User: A tyrosine sits on a helix among the hydrophobic side chains of our site. What protein is this, and what are we starting with?

Expert: The target is an acyl-CoA thioester hydrolase from Streptosporangiales: MVESTPPDGTPPDGTPPERTPPERHIFPRAVRFGDIDSQGHVNNVRFLDYLEDARFGMLSLDPYVAGDEPFKGLVVTRHEIDYRRPLGFRAQPVRVETWVTEIRAVRFTLQYEIRDDEGLYVTAKSVMAAFDVERAAPRRLTENELTILKRYAAE

The starting design is an 87-residue minibinder: GPPVIVDVEVAGRRLRLDAAEIDPEEVSGLTREEAREAARQIFAQVLEQPALTPRVASSVVSALKPYLSNMEALEILMRVREEHDRR

Backbone model:
């Protein structure tokens, strides 16, 4: 049977399969009037609230809807935040887009973008540690927690 | 899904909302106290409706989260789950 090789001698496409980029969790977040400083833009400290609210959506709300347990005992051990473009007040929410870049036995790393269709306002990273509050000690991520995190990790 | 209509009165404003799909713009500009009151009114009405689901509770909490502490938001979610499980 004749194969579909083009007659002009173009070689068959041997391109390796594309890597799948991580699914991003999307949290629409209102810009509050109280977030705005005297320069007319969201105060830089307030962006920590945006990241926290997005984590709540990803790690508490979504599991809740799915009938899973919310993550408990998480603490942030490190934030890195880059302020790329001033964010002004608007009625329309911005998106906090979140994904996972690293998973270890007792910690994981989140990446964030705070953006809309017009621009990228903030990029950020958070290192999260799982903590057993009663023992006052690190704990391993559970199988269910790992399943949730892997949904948003690159393959 | 089907709309879950609620009527909220805060700060002298009347808001008619679809609790299953709250538009964040409709709740913008509230103070923290006004947002807490709005959540209370929405929650009370949602609990009386046959379409009470975790998804509706999630929609309400998601839209109002900027005005709620994590503990306040979790308390709402847990109360809705308890009522839903009873049904």
């Amino acid at each position: 049977m004749v194969e579909s090789t083009p007659p002009d001698g173009t070689p068959p496409d041997g391109t390796p399969p594309e890597r799948t980029p991580p699914e991003r969790h999307i949290f629409p977040r209102a810009v509050r009037f109280g977030d705005i400083d005297s320069q007319g833009h969201v105060n830089n400290v307030r962006f920590l609230d945006y990241l926290e609210d997005a984590r709540f959506g990803m790690l508490s709300l979504d599991p809740y809807v799915a009938g899973d347990e919310p993550f408990k005992g998480l603490v942030v051990t490190r934030h890195e935040i880059d302020y790329r473009r001033p964010l002004g007040f608007r009625a329309q929410p911005v998106r906090v887009e979140t994904w996972v870049t690293e998973i270890r036995a007792v910690r994981f790393t989140l990446q964030y973008e705070i953006r809309d269709d017009e621009g990228l306002y903030v990029t950020a990273k958070s290192v999260m540690a799982a903590f057993d509050v009663e023992r006052a000690a690190p704990r391993r991520l559970t199988e269910n927690e790992l399943t949730i995190l892997k949904r948003y990790a690159a393959e | 899904g089907p709309p879950v209509i609620v009527d909220v009165e805060v700060a002298g404003r009347r808001l008619r909302l679809d609790a299953a799909e709250i538009d964040p713009e409709e709740v913008s500009g509230l103070t923290r106290e006004e947002a807490r009151e709005a959540a209370r009114q929405i929650f009370a009405q949602v609990l009386e409706q046959p379409a009470l689901t975790p998804r509706v509770a999630s929609s309400v909490v998601s839209a109002l989260k900027p005005y709620l502490s994590n503990m306040e938001a979790l308390e709402i979610l847990m109360r809705v789950r308890e009522e839903h499980d009873r049904r």

That tyrosine is target Tyr64, near Phe56 and Leu61, with acidic Glu52, Asp53 and Asp62 also at the site. All structures and binding outcomes here are computed, not measured. Each candidate carries changes to the binder and is compared with the reference, the best design so far.

User: If the reference acquires p.Val61Tyr and p.Ser62Arg, which way does binding move?

Expert: Sharply downward, in the prediction. On the binder's second helix, Val61 packs against target Leu61, while Ser62 grazes target Phe27 and Leu61. The candidate has no reliable pose. Added bulk may be responsible, but the two changes cannot be separated.

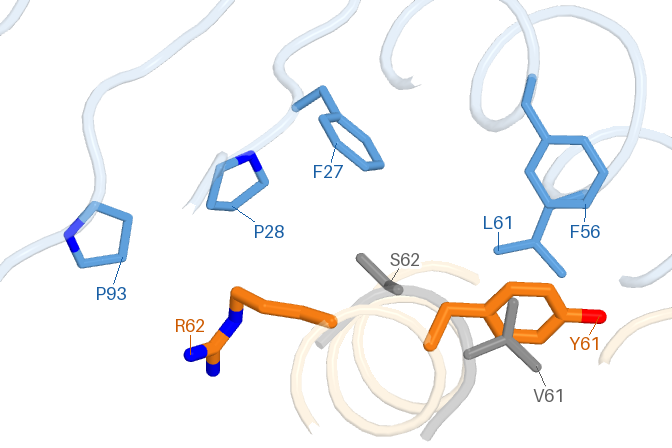
Binder changes p.Val61Tyr and p.Ser62Arg near target Phe27, Phe56 and Leu61, with old side chains gray, new ones orange and target residues blue. Throughout, dashed lines are the polar contacts of just the one model drawn; the description keeps to bonds found in a majority of the models.

User: What do p.Pro54Leu and p.Ser58Leu do to affinity?

Expert: They greatly reduce predicted affinity. On the same helix, Pro54 rests on target Tyr64, and Ser58 brushes target Leu61 and Val65. Leucines might seem suited to such neighbors, yet no convincing complex forms, perhaps for lack of room.

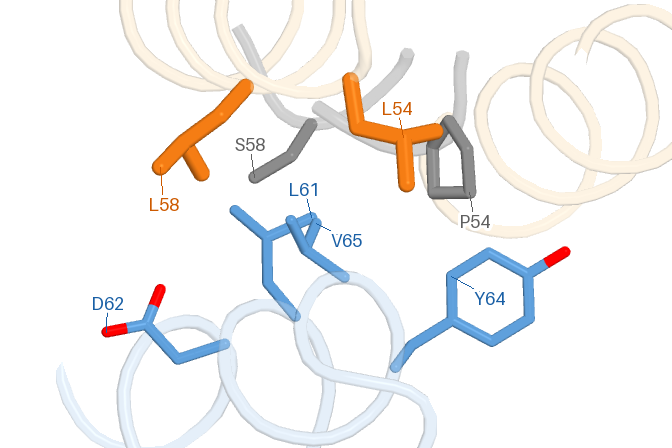
Changes p.Pro54Leu and p.Ser58Leu near target Leu61, Asp62, Tyr64 and Val65.

User: Would swapping in p.Ala11Gly and p.Thr53Ser improve our hit?

Expert: Yes, a predicted improvement, and this becomes the reference. Neither loop position steadily touches the target, before or after. Elsewhere, binder Leu74 gains contact with target Pro70, and binder Met78 with target Tyr64 and Pro70. The smaller residues may let the binder settle differently, though that link is uncertain.

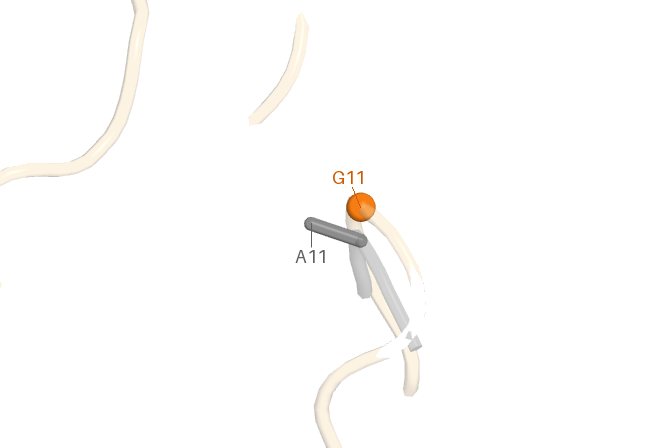
Change p.Ala11Gly, with no target residue close enough to draw.

User: Is the binder improved by p.Pro54Phe?

Expert: It appears not; predicted binding worsens greatly. Proline's compact ring lies against target Tyr64, whereas phenylalanine leaves no trustworthy pose. This change comes alone, which suggests that position 54 tolerates a large hydrophobic side chain poorly.

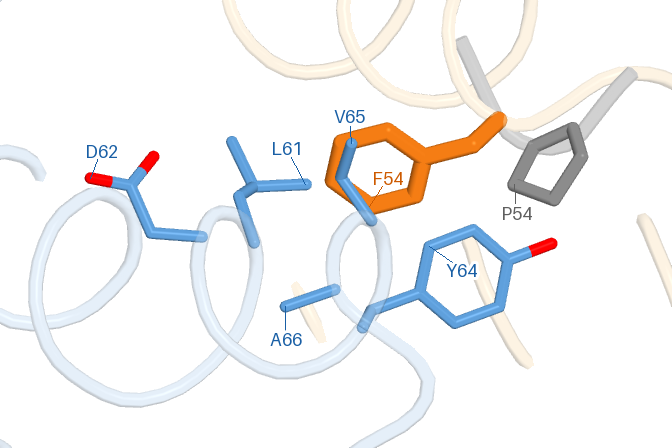
Change p.Pro54Phe laid onto the earlier pose, near target Leu61, Asp62, Tyr64 and Val65.

User: How would a binder carrying p.Leu77Phe and p.Val80Leu fare?

Expert: Far worse than the reference, by prediction. On the third helix, Leu77 nestles against target Phe56, Leu61 and Tyr64, with a backbone hydrogen bond to the tyrosine, which Val80 only skims. The candidate finds no dependable placement. A rigid ring may disrupt that fit, though Leu80 could share the blame.

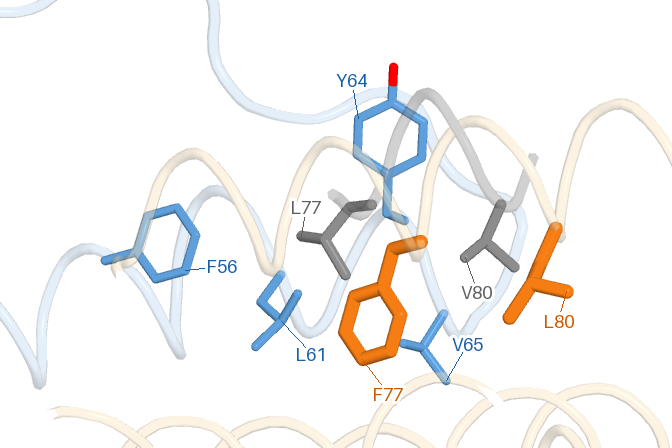
Changes p.Leu77Phe and p.Val80Leu near target Phe56, Leu61, Tyr64 and Val65.

User: Does the candidate with p.Lys65Arg and p.Val80Ile retain less affinity?

Expert: No, its predicted affinity is about the same, so the reference stays. On the second helix, Lys65 forms a salt bridge with target Asp53 and leans on Phe56; arginine keeps only the Phe56 contact. Ile80 skims Tyr64 as valine does. Binder Pro24, Glu25 and Pro66 also shed contacts, so neither these nor the bridge seem essential here.

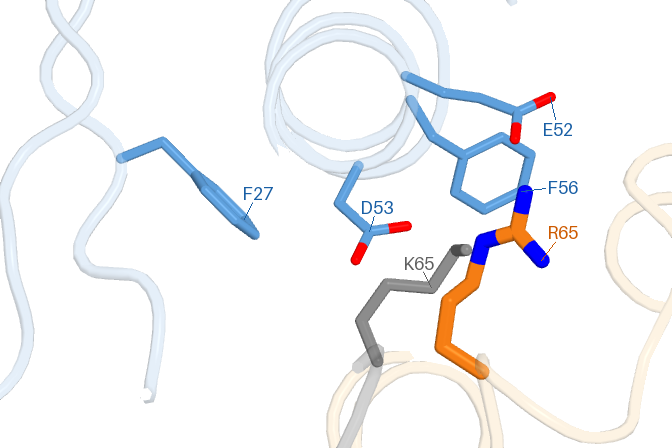
Change p.Lys65Arg near target Phe27, Glu52, Asp53 and Phe56.

User: Suppose the reference takes on p.Arg32Asp and p.Arg81His. Where does binding go?

Expert: Downward, the prediction says. On the first helix, Asp32 replaces a like-charge encounter with the target's own Arg32 by a hydrogen bond to the backbone of target Gly34. On the third, His81 still touches target Tyr64 but lacks arginine's hydrogen bonds to the backbone of Tyr64 and Asp68. Binder Pro54 also leaves Tyr64. Such losses may outweigh the relieved repulsion.

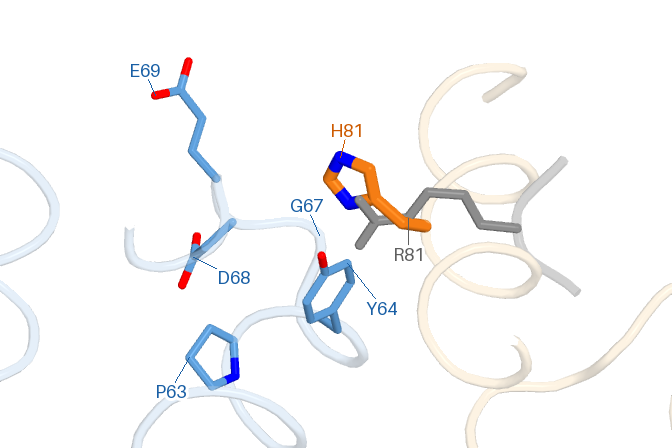
Change p.Arg81His near target Pro63, Tyr64 and Asp68.

User: What happens to affinity with p.Glu25Ala and p.Ala57Leu?

Expert: It is predicted to fall. The loop residue Glu25 touches target Ala91 and Gln92, contacts that alanine gives up. On the second helix, Ala57 sits against target Tyr64, while leucine merely grazes Leu61 and Val65. The binder shifts, and its Pro24, Pro54 and Val61 lose contacts too, possibly because the larger residue pushes the helix aside.

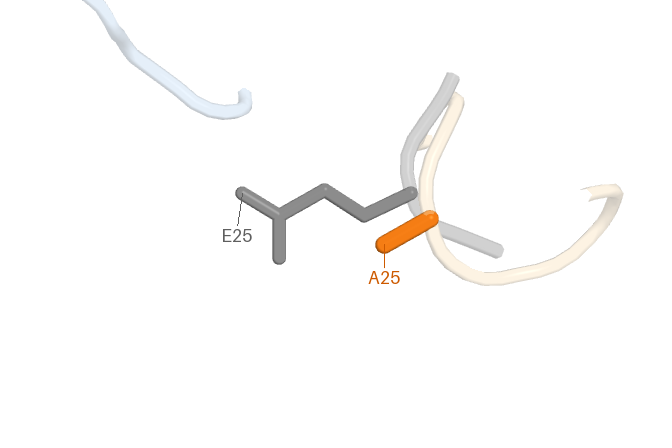
Change p.Glu25Ala, with the old binder laid onto the new pose and no target residue close enough to draw.

User: Would trading the reference for a candidate with p.Arg40Glu and p.Leu47Phe help?

Expert: Yes, predicted binding improves, and both changes carry forward. These first-helix positions make no steady target contact in either design, yet the pose moves. Binder Leu52 and Pro54 now meet target Val65, and binder Ala57 meets target Leu61. Pro54 leaves Tyr64, and binder Pro24 and Glu25 lose contacts. The contacts do not reveal which change drives this.

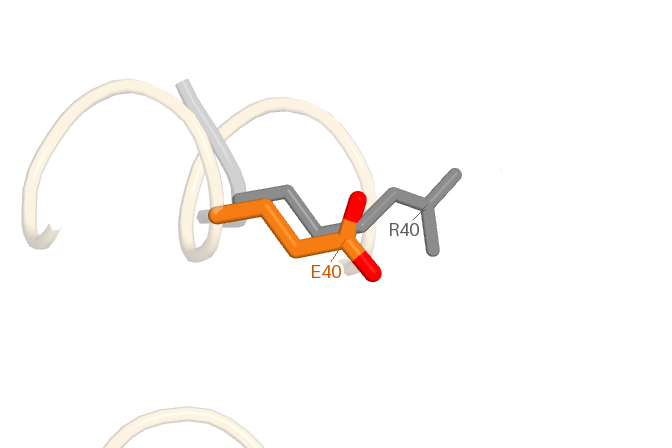
Change p.Arg40Glu, with the old binder laid onto the new pose and no target residue close enough to draw.

User: Does p.Ser62Leu make a better binder?

Expert: Apparently not; modelled binding is much weaker. Ser62 has a backbone hydrogen bond to target Arg32, and leucine instead lies against target Phe27. The pose shifts, parting binder Leu52 from target Val65, Ala57 from Leu61, and Leu74 from Tyr64. In this setting, new third-helix contacts with target Pro70 and Tyr64 evidently fail to compensate.

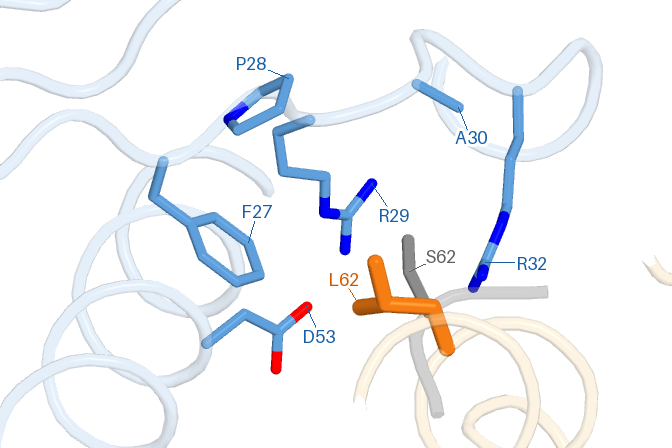
Change p.Ser62Leu near target Phe27, Arg32 and Asp53.

User: Were the binder to carry p.Ser53Thr and p.Val61Phe, how would it compare?

Expert: It is expected to do worse than the reference. The restored Thr53 brushes target Val65 just as serine does. Phe61 keeps valine's contact with target Leu61 and adds Phe56. The contacts do not explain the decline, but touching more of the target clearly guarantees nothing.

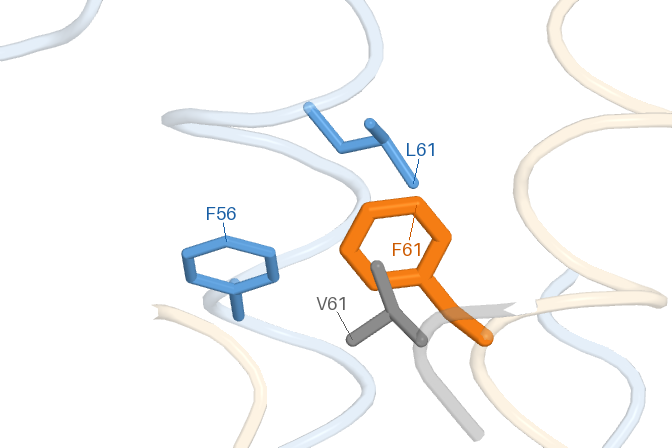
Change p.Val61Phe near target Phe56 and Leu61.

User: Is less affinity retained with p.Pro54Ser and p.Ser62Leu?

Expert: No, the candidate is predicted to hold more, and it becomes the reference. Ser54 trades proline's contact with target Val65 for a hydrogen bond to target Asp62. Leu62 lies against target Phe27 and Asp53 while keeping the backbone hydrogen bond to Arg32. Binder Ala57 loses a contact and Arg81 a hydrogen bond. Since the leucine alone does badly, Ser54 makes the difference, perhaps by anchoring the helix so that leucine fits.

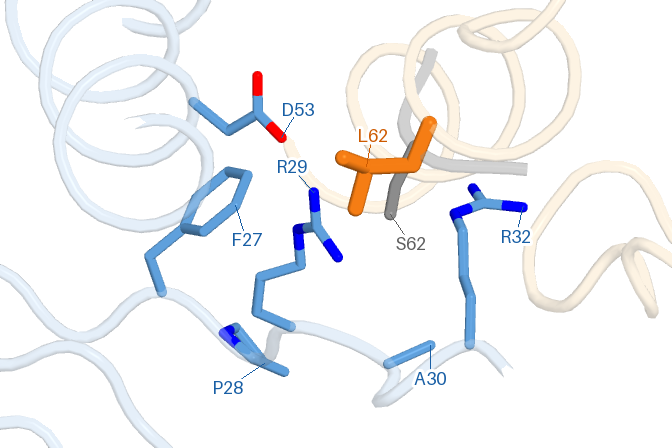
Change p.Ser62Leu near target Phe27, Arg32 and Asp53.

User: If we give the reference p.Leu74Trp, which direction does binding take?

Expert: Downward, as computed. On the third helix, Leu74 rests on target Phe56 and Tyr64. Tryptophan additionally reaches Ser60, Leu61 and Pro70, but binder Met71 loses touch with Phe56. The broad ring may disturb neighboring packing more than it adds.

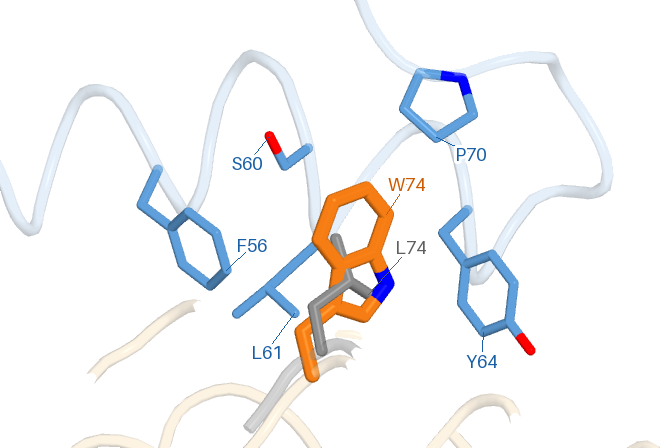
Change p.Leu74Trp near target Phe56, Ser60, Leu61, Tyr64 and Pro70.

User: How do p.Val61Ser and p.Arg81Tyr affect affinity?

Expert: They cut predicted affinity severely. Val61 covers target Leu61 and Arg81 lies along target Tyr64, but the candidate has no credible pose. Serine offers little hydrophobic surface, and tyrosine lacks arginine's flexibility and charge; either could matter.

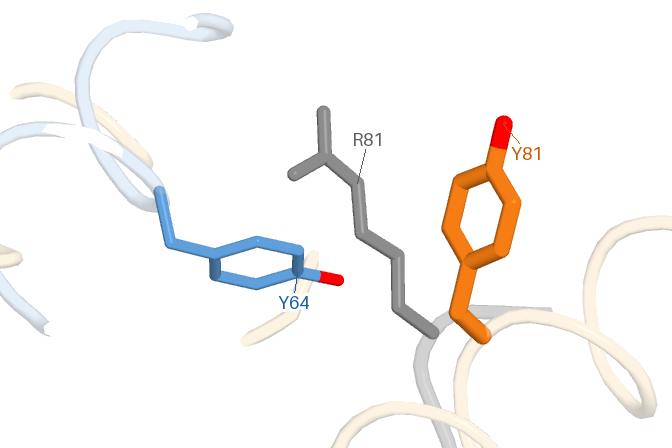
Change p.Arg81Tyr laid onto the earlier pose, beside target Tyr64.

User: Would switching to p.Asn70Met improve our hit?

Expert: Yes, a predicted gain, and methionine joins the reference. On the third helix, Asn70 hydrogen-bonds to target Asp53 and touches Phe56. Met70 gives up that bond and packs against Glu52 and Phe56. Binder Val61 also reaches Phe56, and Leu74 reaches target Pro70. A flexible nonpolar chain seems to suit this aromatic surface better than an amide.

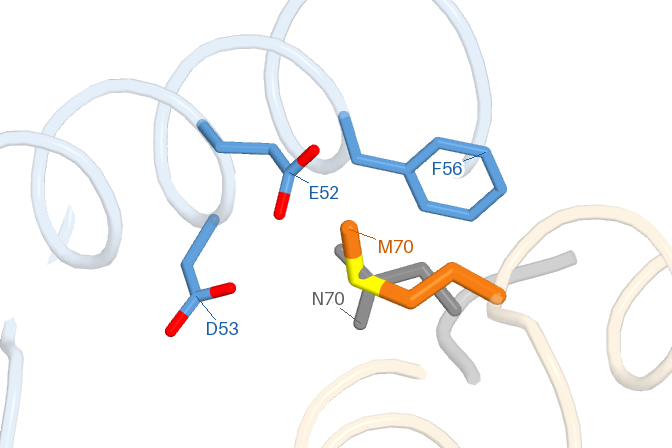
Change p.Asn70Met near target Glu52, Asp53 and Phe56.

User: Is the design improved by p.Leu62Ala?

Expert: It appears not; predicted binding drops steeply. Leucine's packing against target Phe27 and Asp53 disappears, leaving alanine with a backbone hydrogen bond to target Arg32. Binder Ser58 loses Phe27 too. With Ser54 present, leucine's bulk apparently fills useful space.

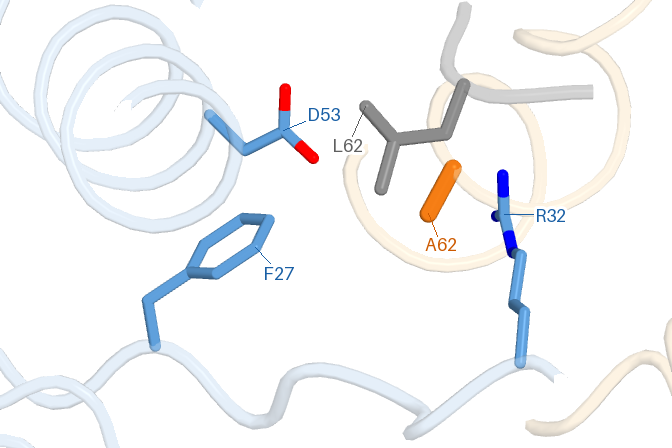
Change p.Leu62Ala near target Phe27, Arg32 and Asp53.

User: How would the binder fare with p.Ser54Leu and p.Met78Gln?

Expert: Much worse than the reference, in the model. Leu54 touches target Leu61 and Asp62 but cannot replace serine's hydrogen bond to the aspartate. On the third helix, Gln78 keeps methionine's contact with target Tyr64, though it is more polar. Both may contribute, and the result fits the earlier trouble with bulk at 54.

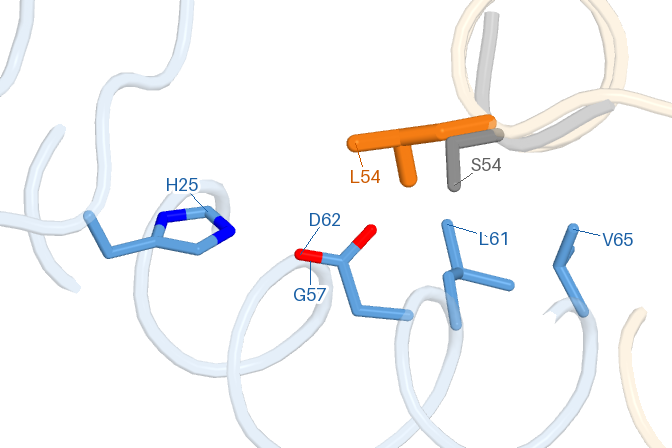
Change p.Ser54Leu near target Leu61, Asp62 and Val65.

User: Does the p.Leu52Ile candidate retain less affinity?

Expert: Yes, it is predicted to retain less. From its loop, Leu52 packs against target Val65, which isoleucine scarcely reaches. Branching closer to the backbone probably gives the wrong shape, despite the similar chemistry.

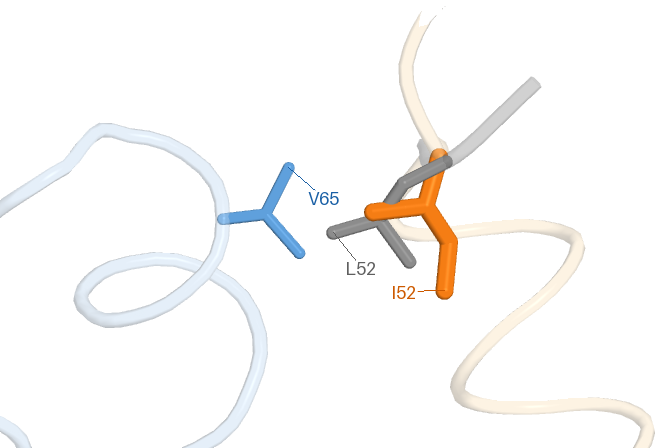
Change p.Leu52Ile beside target Val65.

User: Which design comes out best overall?

Expert: The reference that gains Met70, with a confidently modelled interface and far better predicted binding than the start: GPPVIVDVEVGGRRLRLDAAEIDPEEVSGLTREEAREAAEQIFAQVFEQPALSSRVASSVVLALKPYLSMMEALEILMRVREEHDRR

It carries p.Ala11Gly, p.Arg40Glu, p.Leu47Phe, p.Thr53Ser, p.Pro54Ser, p.Ser62Leu and p.Asn70Met.

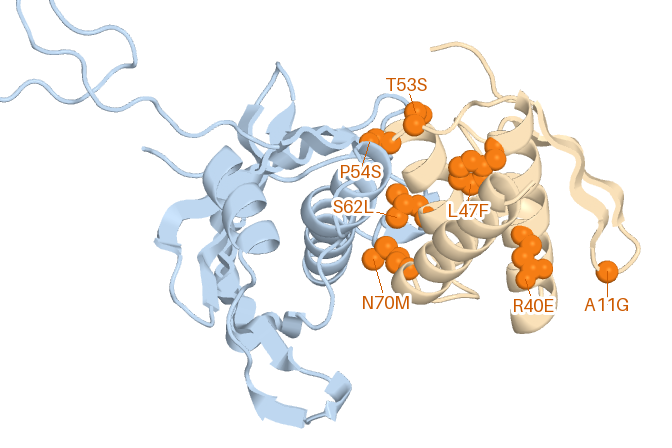
The final complex, with the target pale blue, the binder pale orange and side chains that differ from the start as orange spheres.

User: So what does this target want from a binder?

Expert: The predictions favor medium-sized hydrophobic side chains over target Phe56, Leu61 and Tyr64. Binder Val61, Met70 and Leu74 cover Phe56, with Val61 also on Leu61, while Leu74, Leu77, Met78 and the long chain of Arg81 line Tyr64. Binder Leu52 suits target Val65.

They also favor small, polar Ser54 bonding to target Asp62, paired with Leu62 against target Phe27. Binder Lys65 bridges to target Glu52 and Asp53, although a candidate with arginine there does about as well.

They disfavor aromatic replacements at binder positions 54, 61, 74, 77 and 81, though only those at 54 and 74 are tested alone. They likewise argue against isoleucine at 52, alanine at 62, and introducing Leu62 while proline remains at 54.